Student: The target is bacterial arsenate reductase: MKRYLLWHNPRCSKSREALALLAGRGIEAEIVDYLGQPPSPARLRELLRKLGGDPRALVRFKEDEAKALGLKPDDERSPAGWADLLAEHPRLIERPVLEHGDRAVIGRPPEKLLELL

The starting nanobody, numbered sequentially, is: EVQLVESGGGLVQPGGSLRLSCAASGFTISEYLMAWYRQAPGKGRELVAGIYYDGMTFYADSVKGRFTISRDNAKNTLYLQMNSLRPEDTAVYYCAAIPVSFRPGRGSKTYWGQGTLVTVSS

A model of the two together, with the target as the first chain:
């Protein structure tokens, strides 16, 4: 019943490496195609809750899209505010991310995902 | 019916080269993330190199610049060219086919070969 869910961008080398690392540990993760099927704000609030800590860790501030929106790393909007933003701009979601049960980890470097095992 | 068969392992001196092959049957390798792993005695299985379905490659830091992953889609075969071999490269080497598309609630199975032994010793 507990699934491993991998937020995955097939064009991202770290996301590709994460998939292979998990497979090597016998984990058959279910892929979350967050670019092809953008998550709802509610789904992102859930992810942020599982990640804990600073919600800005889930935001890719160096992307051209983030710069075009004027996003700054010191923006202190609420987790719900970040979830709303990321739902509108899914390319700004950091990846890879592994969810398992009530926890999640951002895989930067990809080896950090192994903490959930 | 799915099979992955590794070959090309053997005994080689430090600094030598080997080329591993992984012949696949029962599926098309160009639709998978194909990867090489290795397991030294008493150690866990570690990722060595991978090649994604679009041809993009990645490598463990310990083998970058020495190993090259490649494939021949027409022969349905994955390769690992291993140059400048070191004693720490001694391991059983496995190829694997990792599915990259599946539906929620239904996992896809990673397929594994039986392994080929590489020994690097003087």

Tutor: All structures and binding outcomes here are predictions, untested by experiment.

Student: What does mutating the binder's isoleucine 98 to leucine do?

Tutor: Predicted affinity falls sharply. Ile98, in the CDR3 loop, rests against the target's helix at Leu19, Ala20 and Ala23, whereas the mutant cannot be placed reliably. Both side chains are hydrophobic and equal in size, so shape probably matters.

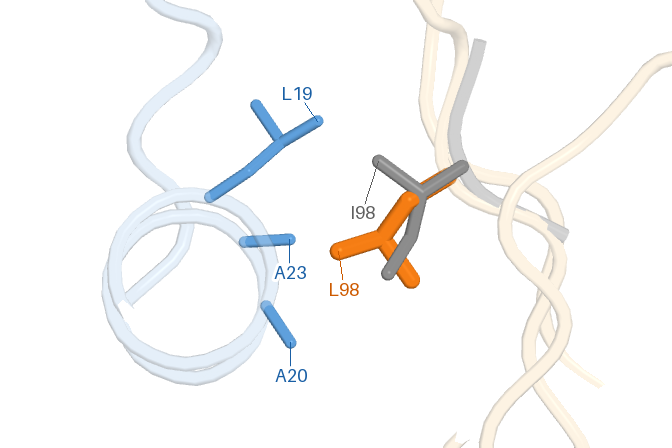
Isoleucine 98 to leucine is overlaid on the parent's pose, with the old side chain gray, the new orange, and target Leu19, Ala20 and Ala23 blue. These views use one predicted model apiece and draw its polar contacts as dashes; the text goes by what most predictions agree on, which may be fewer bonds.

Student: What about aspartate 54 to glutamate, isoleucine 98 to glycine and lysine 109 to serine together?

Tutor: They are predicted to be very harmful, leaving no dependable binding mode. In the parent, Asp54 forms a salt bridge with target Arg16, and Lys109 a backbone hydrogen bond with target Glu28. Stripping away Ile98's side chain is a plausible cause, though not an isolated one.

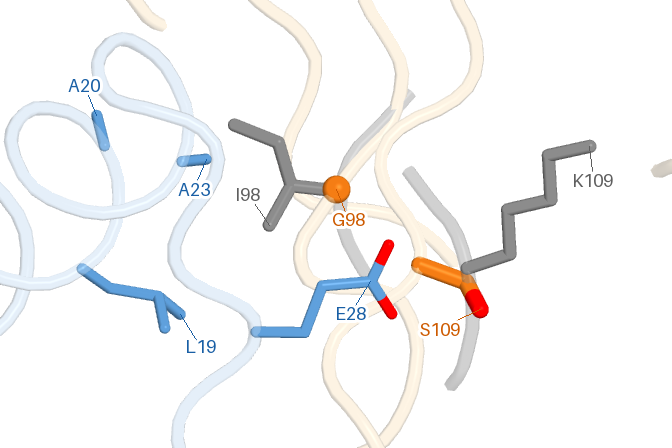
Isoleucine 98 to glycine and lysine 109 to serine are overlaid near target Leu19, Ala20, Ala23 and Glu28.

Student: And serine 108 to leucine, in CDR3?

Tutor: It is predicted to be neutral, so the parent stays. Either residue only grazes target Glu28, and Lys109's backbone hydrogen bond disappears at no evident cost.

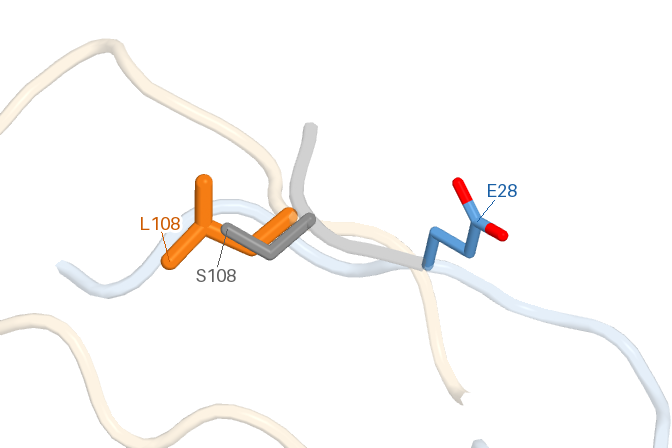
Serine 108 to leucine appears beside target Glu28.

Student: How about tyrosine 52 to arginine, valine 100 to isoleucine and lysine 109 to arginine?

Tutor: This variant is predicted to bind far more weakly, and its placement is uncertain. Tyr52, in CDR2, hydrogen-bonds to target His8 and lies against Pro10 and Arg16. An arginine there might repel Arg16, but the other mutations could contribute.

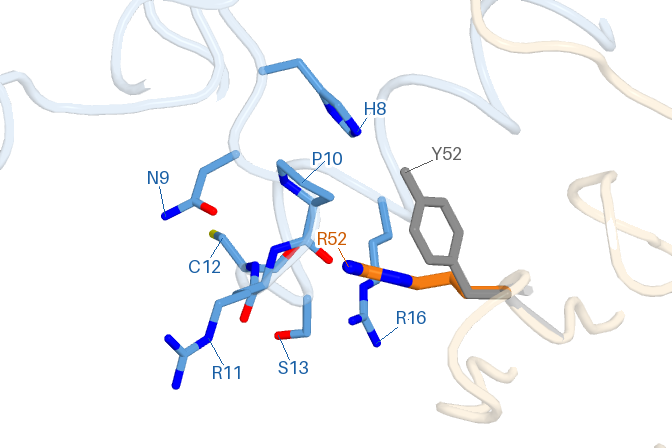
Tyrosine 52 to arginine is overlaid near target His8, Pro10 and Arg16.

Student: What does isoleucine 98 to methionine do?

Tutor: It is predicted to be deleterious. Methionine keeps target Ala20 and Ala23 but misses Leu19. The binder also loses Tyr52's hydrogen bond, Lys109's backbone bond and Trp112's contact with target Gly24, suggesting that the unbranched chain seats it less well.

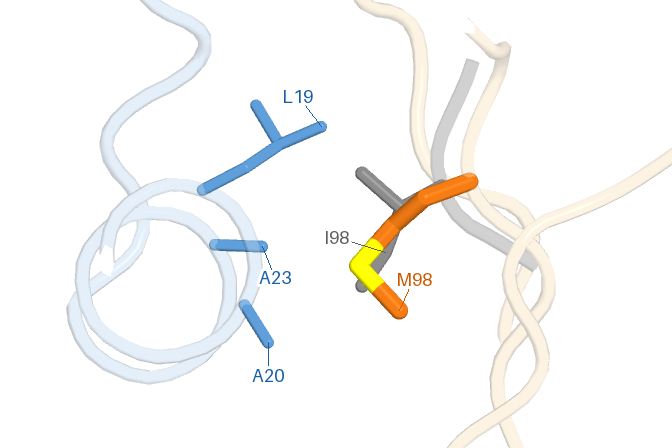
Isoleucine 98 to methionine is shown with target Leu19, Ala20 and Ala23.

Student: And phenylalanine 102 to lysine, in CDR3?

Tutor: Predicted affinity hardly moves. Phe102 touches target Ile31, while lysine finds no lasting partner and Lys109's backbone bond goes. The ring seems dispensable in this parent.

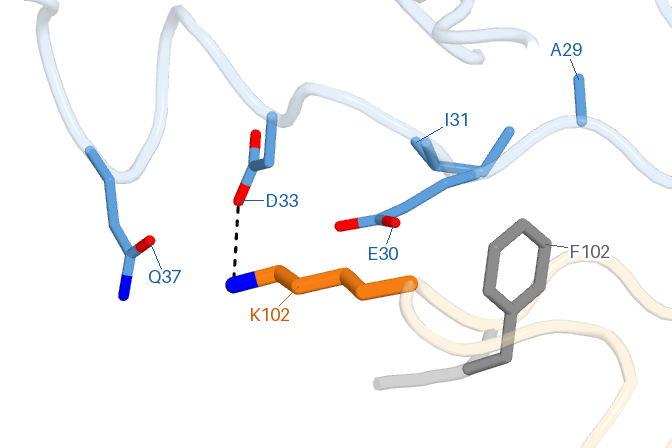
Phenylalanine 102 to lysine appears near target Glu30, Ile31 and Asp33.

Student: What if a step combines leucine 33 to phenylalanine, phenylalanine 58 to leucine and glycine 105 to phenylalanine?

Tutor: The predicted effect is neutral. Position 33, in CDR1, still covers target Leu19 and Ala20. Position 58, in CDR2, keeps target Arg16 and Glu17 but loses Ala20, and Phe105 gives up glycine's faint touch on target Glu30. Gains and losses elsewhere may cancel.

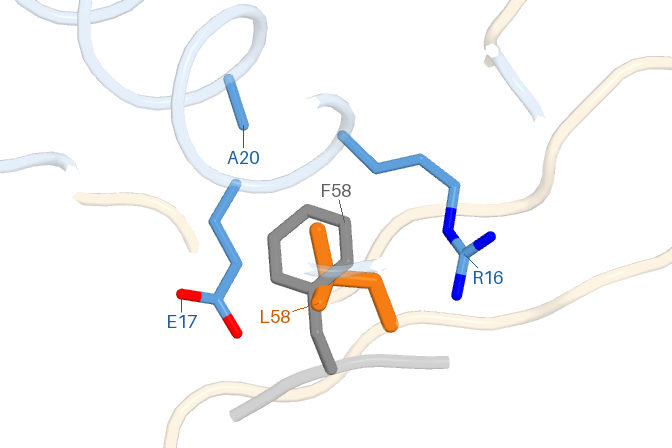
Phenylalanine 58 to leucine is shown with target Arg16, Glu17 and Ala20.

Student: How does phenylalanine 102 to valine fare?

Tutor: It is predicted to be harmless, but no improvement. Valine retains target Ile31 and adds Asp33, while Lys109's backbone bond drops out.

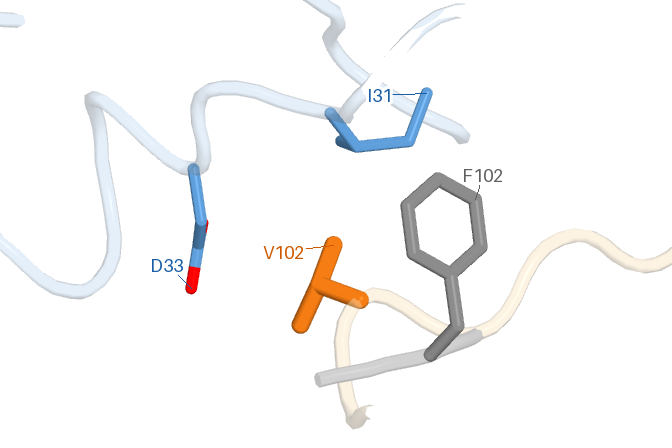
Phenylalanine 102 to valine appears by target Ile31 and Asp33, with the parent overlaid on the new pose.

Student: And proline 104 to glutamate?

Tutor: Predicted affinity stays level. This CDR3 proline has no regular partner, and glutamate merely brushes target Glu30. Lys109's backbone bond is lost again, and the starting design remains the parent.

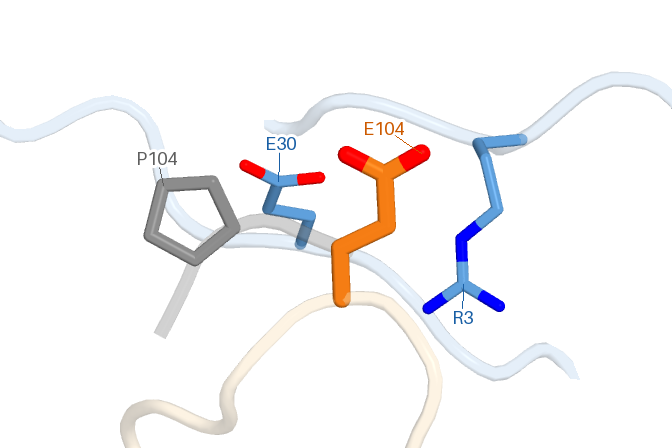
Proline 104 to glutamate is shown near target Arg3 and Glu30.

Student: What about glycine 107 to leucine?

Tutor: Predicted affinity rises, and this becomes the parent. Neither residue holds a consistent target contact, so the benefit may be indirect, perhaps from a less flexible CDR3. Tyr52 now also leans on target His8, and Thr110 gains a hydrogen bond to target Glu28 as Lys109 loses its own.

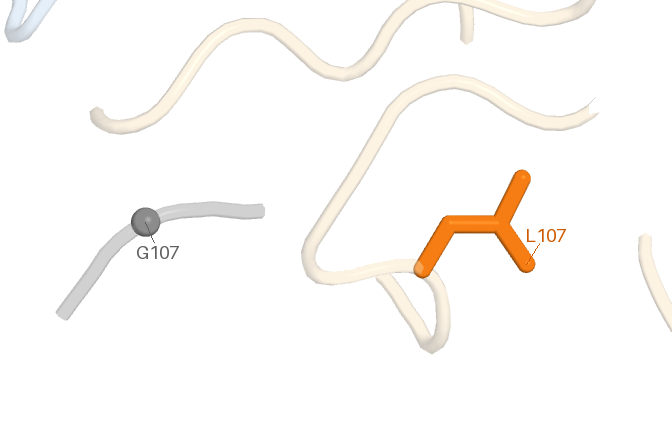
Glycine 107 to leucine is shown with the parent overlaid and no target residue close enough to draw.

Student: What happens with isoleucine 98 to phenylalanine?

Tutor: The predicted effect is strongly negative, and no credible complex emerges. The ring may be too bulky against target Leu19, Ala20 and Ala23. Together with leucine and methionine, it suggests a site that suits isoleucine's particular shape.

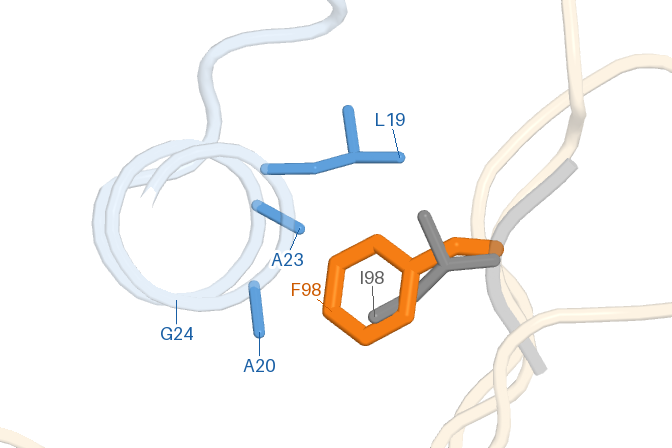
Isoleucine 98 to phenylalanine is overlaid near target Leu19, Ala20, Ala23 and Gly24.

Student: And leucine 33 to asparagine?

Tutor: That is predicted to be severely deleterious. Leu33 covers target Leu19 and Ala20, while the mutant has no trustworthy placement. Burying a polar amide against these nonpolar side chains is probably costly, which fits phenylalanine being tolerated earlier.

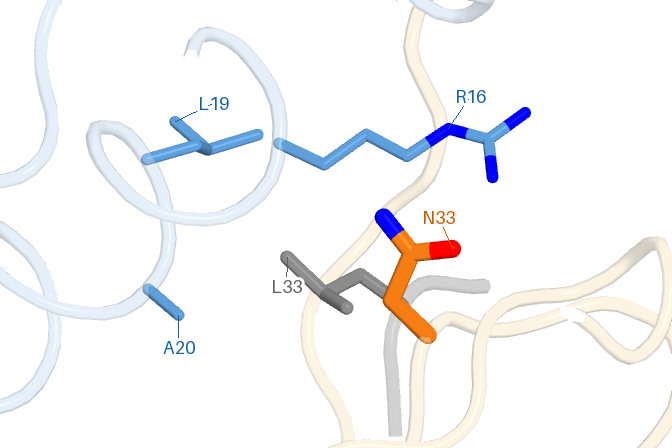
Leucine 33 to asparagine appears with target Arg16, Leu19 and Ala20.

Student: What does serine 108 to threonine do?

Tutor: It is predicted to be beneficial and is carried forward. Serine has no stable contact in this parent. Threonine nestles against target Leu19 and Ile31 and hydrogen-bonds to the backbone of Ala29 through both its own backbone and its hydroxyl. Its extra methyl probably helps seat the loop. Val100 also gains target Leu19 and Ile31, and Gly105 a backbone bond to target Glu30, although Thr110 releases Glu28.

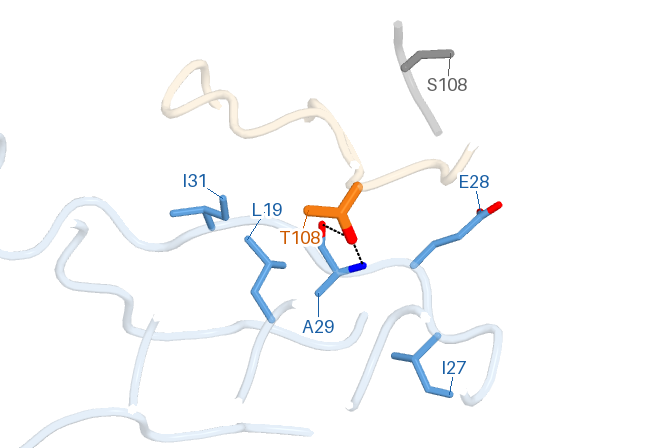
Serine 108 to threonine appears by target Leu19, Ala29 and Ile31, with the parent overlaid.

Student: How about tyrosine 53 to threonine, in CDR2?

Tutor: Predicted affinity falls steeply. Tyr53 only skims target Pro10 and threonine engages nothing, so local contacts hardly explain it. CDR3 may shift, since Val100 and Phe102 lose target Ile31, and Phe102 also loses Pro10.

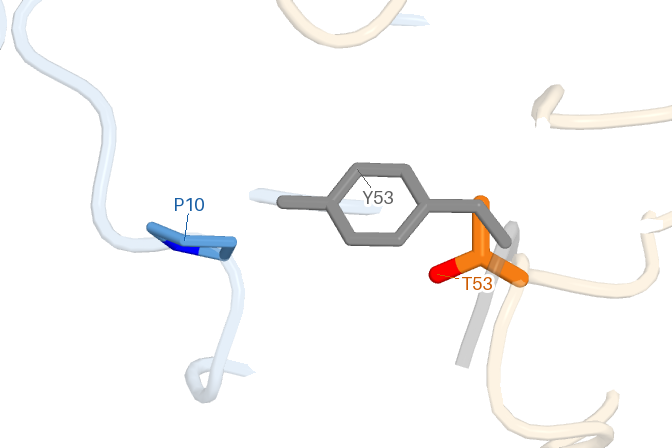
Tyrosine 53 to threonine is shown beside target Pro10.

Student: And leucine 107 to isoleucine?

Tutor: The mutation is predicted to be neutral, so leucine stays. By now Leu107 lies along target Glu28, Ala29 and Glu30. Isoleucine meets target Arg3 and Glu28, apparently an even trade.

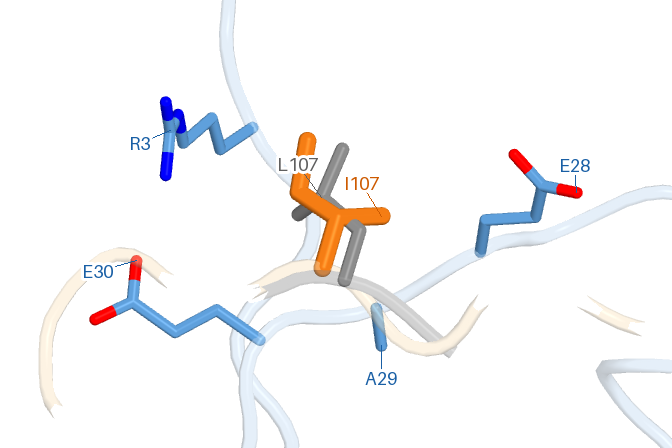
Leucine 107 to isoleucine appears with target Arg3, Glu28, Ala29 and Glu30.

Student: What about phenylalanine 58 to glycine, glycine 105 to alanine and threonine 108 to isoleucine?

Tutor: Together they are predicted to be very harmful, with no reliable arrangement on the target. They remove the ring covering target Arg16, Glu17 and Ala20 and the hydroxyl bonded to Ala29, and alter the glycine bonded to Glu30. Any of these could be responsible.

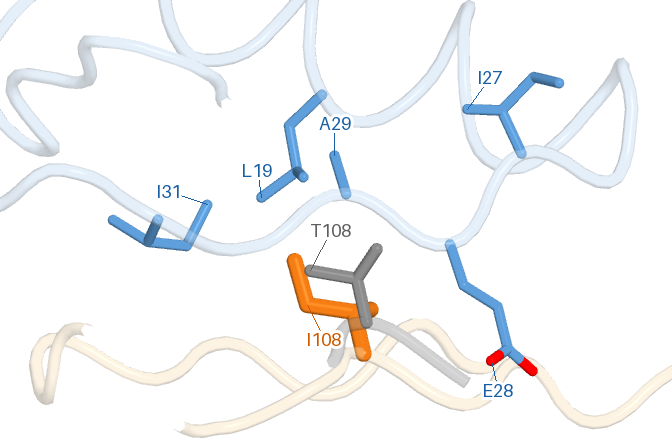
Threonine 108 to isoleucine is shown near target Leu19, Ala29 and Ile31.

Student: What comes of tyrosine 53 to threonine, proline 99 to arginine and valine 100 to isoleucine in one step?

Tutor: This variant is predicted to bind more tightly and becomes the parent. Neither Thr53 nor Arg99 makes a lasting contact, much like the residues they replace, and Ile100 keeps target Leu19 but loses Ile31. Elsewhere, Lys109 gains a salt bridge to target Glu28 and Leu107 reaches target Arg3, perhaps because CDR3 rearranges. Thr53 alone is predicted to be very harmful, so context seems to matter, and no single mutation earns the credit.

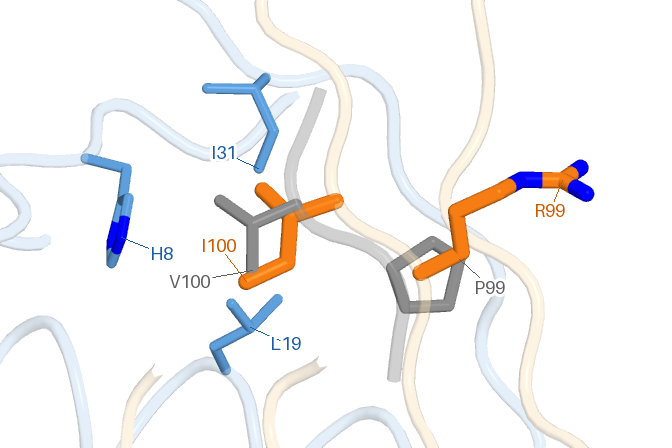
Valine 100 to isoleucine and proline 99 to arginine appear with target His8, Leu19 and Ile31.

Student: And tyrosine 52 to leucine, phenylalanine 102 to threonine and arginine 106 to leucine?

Tutor: The predicted effect is negative. Leu52 keeps target Arg16 but loses Pro10 and His8, including the hydrogen bond. Phe102 spans target His8, Pro10, Ile31 and Asp33, whereas threonine reaches only Asp33. Position 106 stays peripheral, so the lost rings are the likelier cause.

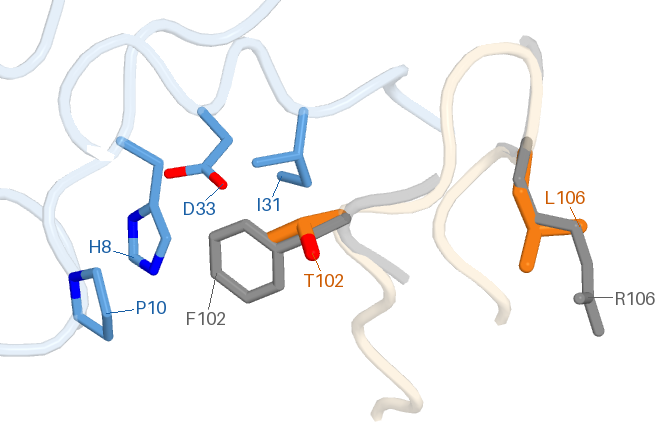
Phenylalanine 102 to threonine and arginine 106 to leucine appear with target His8, Pro10, Ile31 and Asp33.

Student: Which design is best overall?

Tutor: The one carrying Thr53, Arg99, Ile100, Leu107 and Thr108, which is predicted to bind far more tightly than the start: EVQLVESGGGLVQPGGSLRLSCAASGFTISEYLMAWYRQAPGKGRELVAGIYTDGMTFYADSVKGRFTISRDNAKNTLYLQMNSLRPEDTAVYYCAAIRISFRPGRLTKTYWGQGTLVTVSS

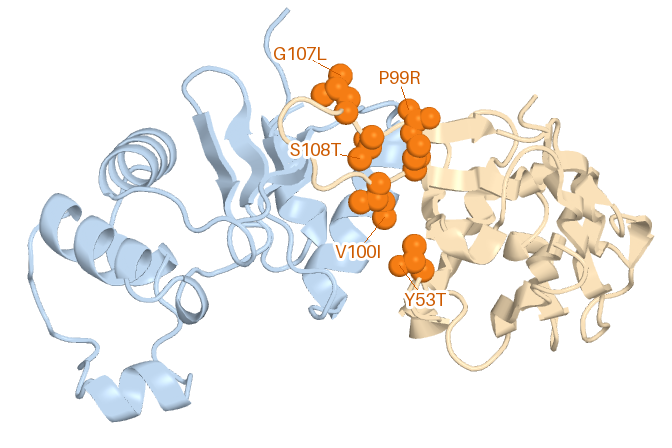
The final complex shows the target pale blue and the binder pale orange, with mutated side chains as orange spheres.

Student: What does this target want from a binder?

Tutor: The predictions favor nonpolar cover for its helix around Leu19, Ala20 and Ala23, with isoleucine specifically at binder position 98 and hydrophobic residues at 33 and 100. Framework Tyr37, Leu47 and Trp112 also meet this helix, though no step varies them. The best design keeps Tyr52 and Phe102 against target His8 and Pro10, and Phe58 over Arg16, although earlier variants tolerate replacing either phenylalanine.

Along target Glu28 to Ile31, the predictions favor leucine or isoleucine at binder position 107 and threonine at 108, which combines nonpolar contact with hydrogen bonds to the target's backbone. Lys109 adds a charge partner for Glu28. They disfavor reshaping position 98, making 33 polar, introducing Thr53 alone, and the combinations that remove Tyr52 or Thr108.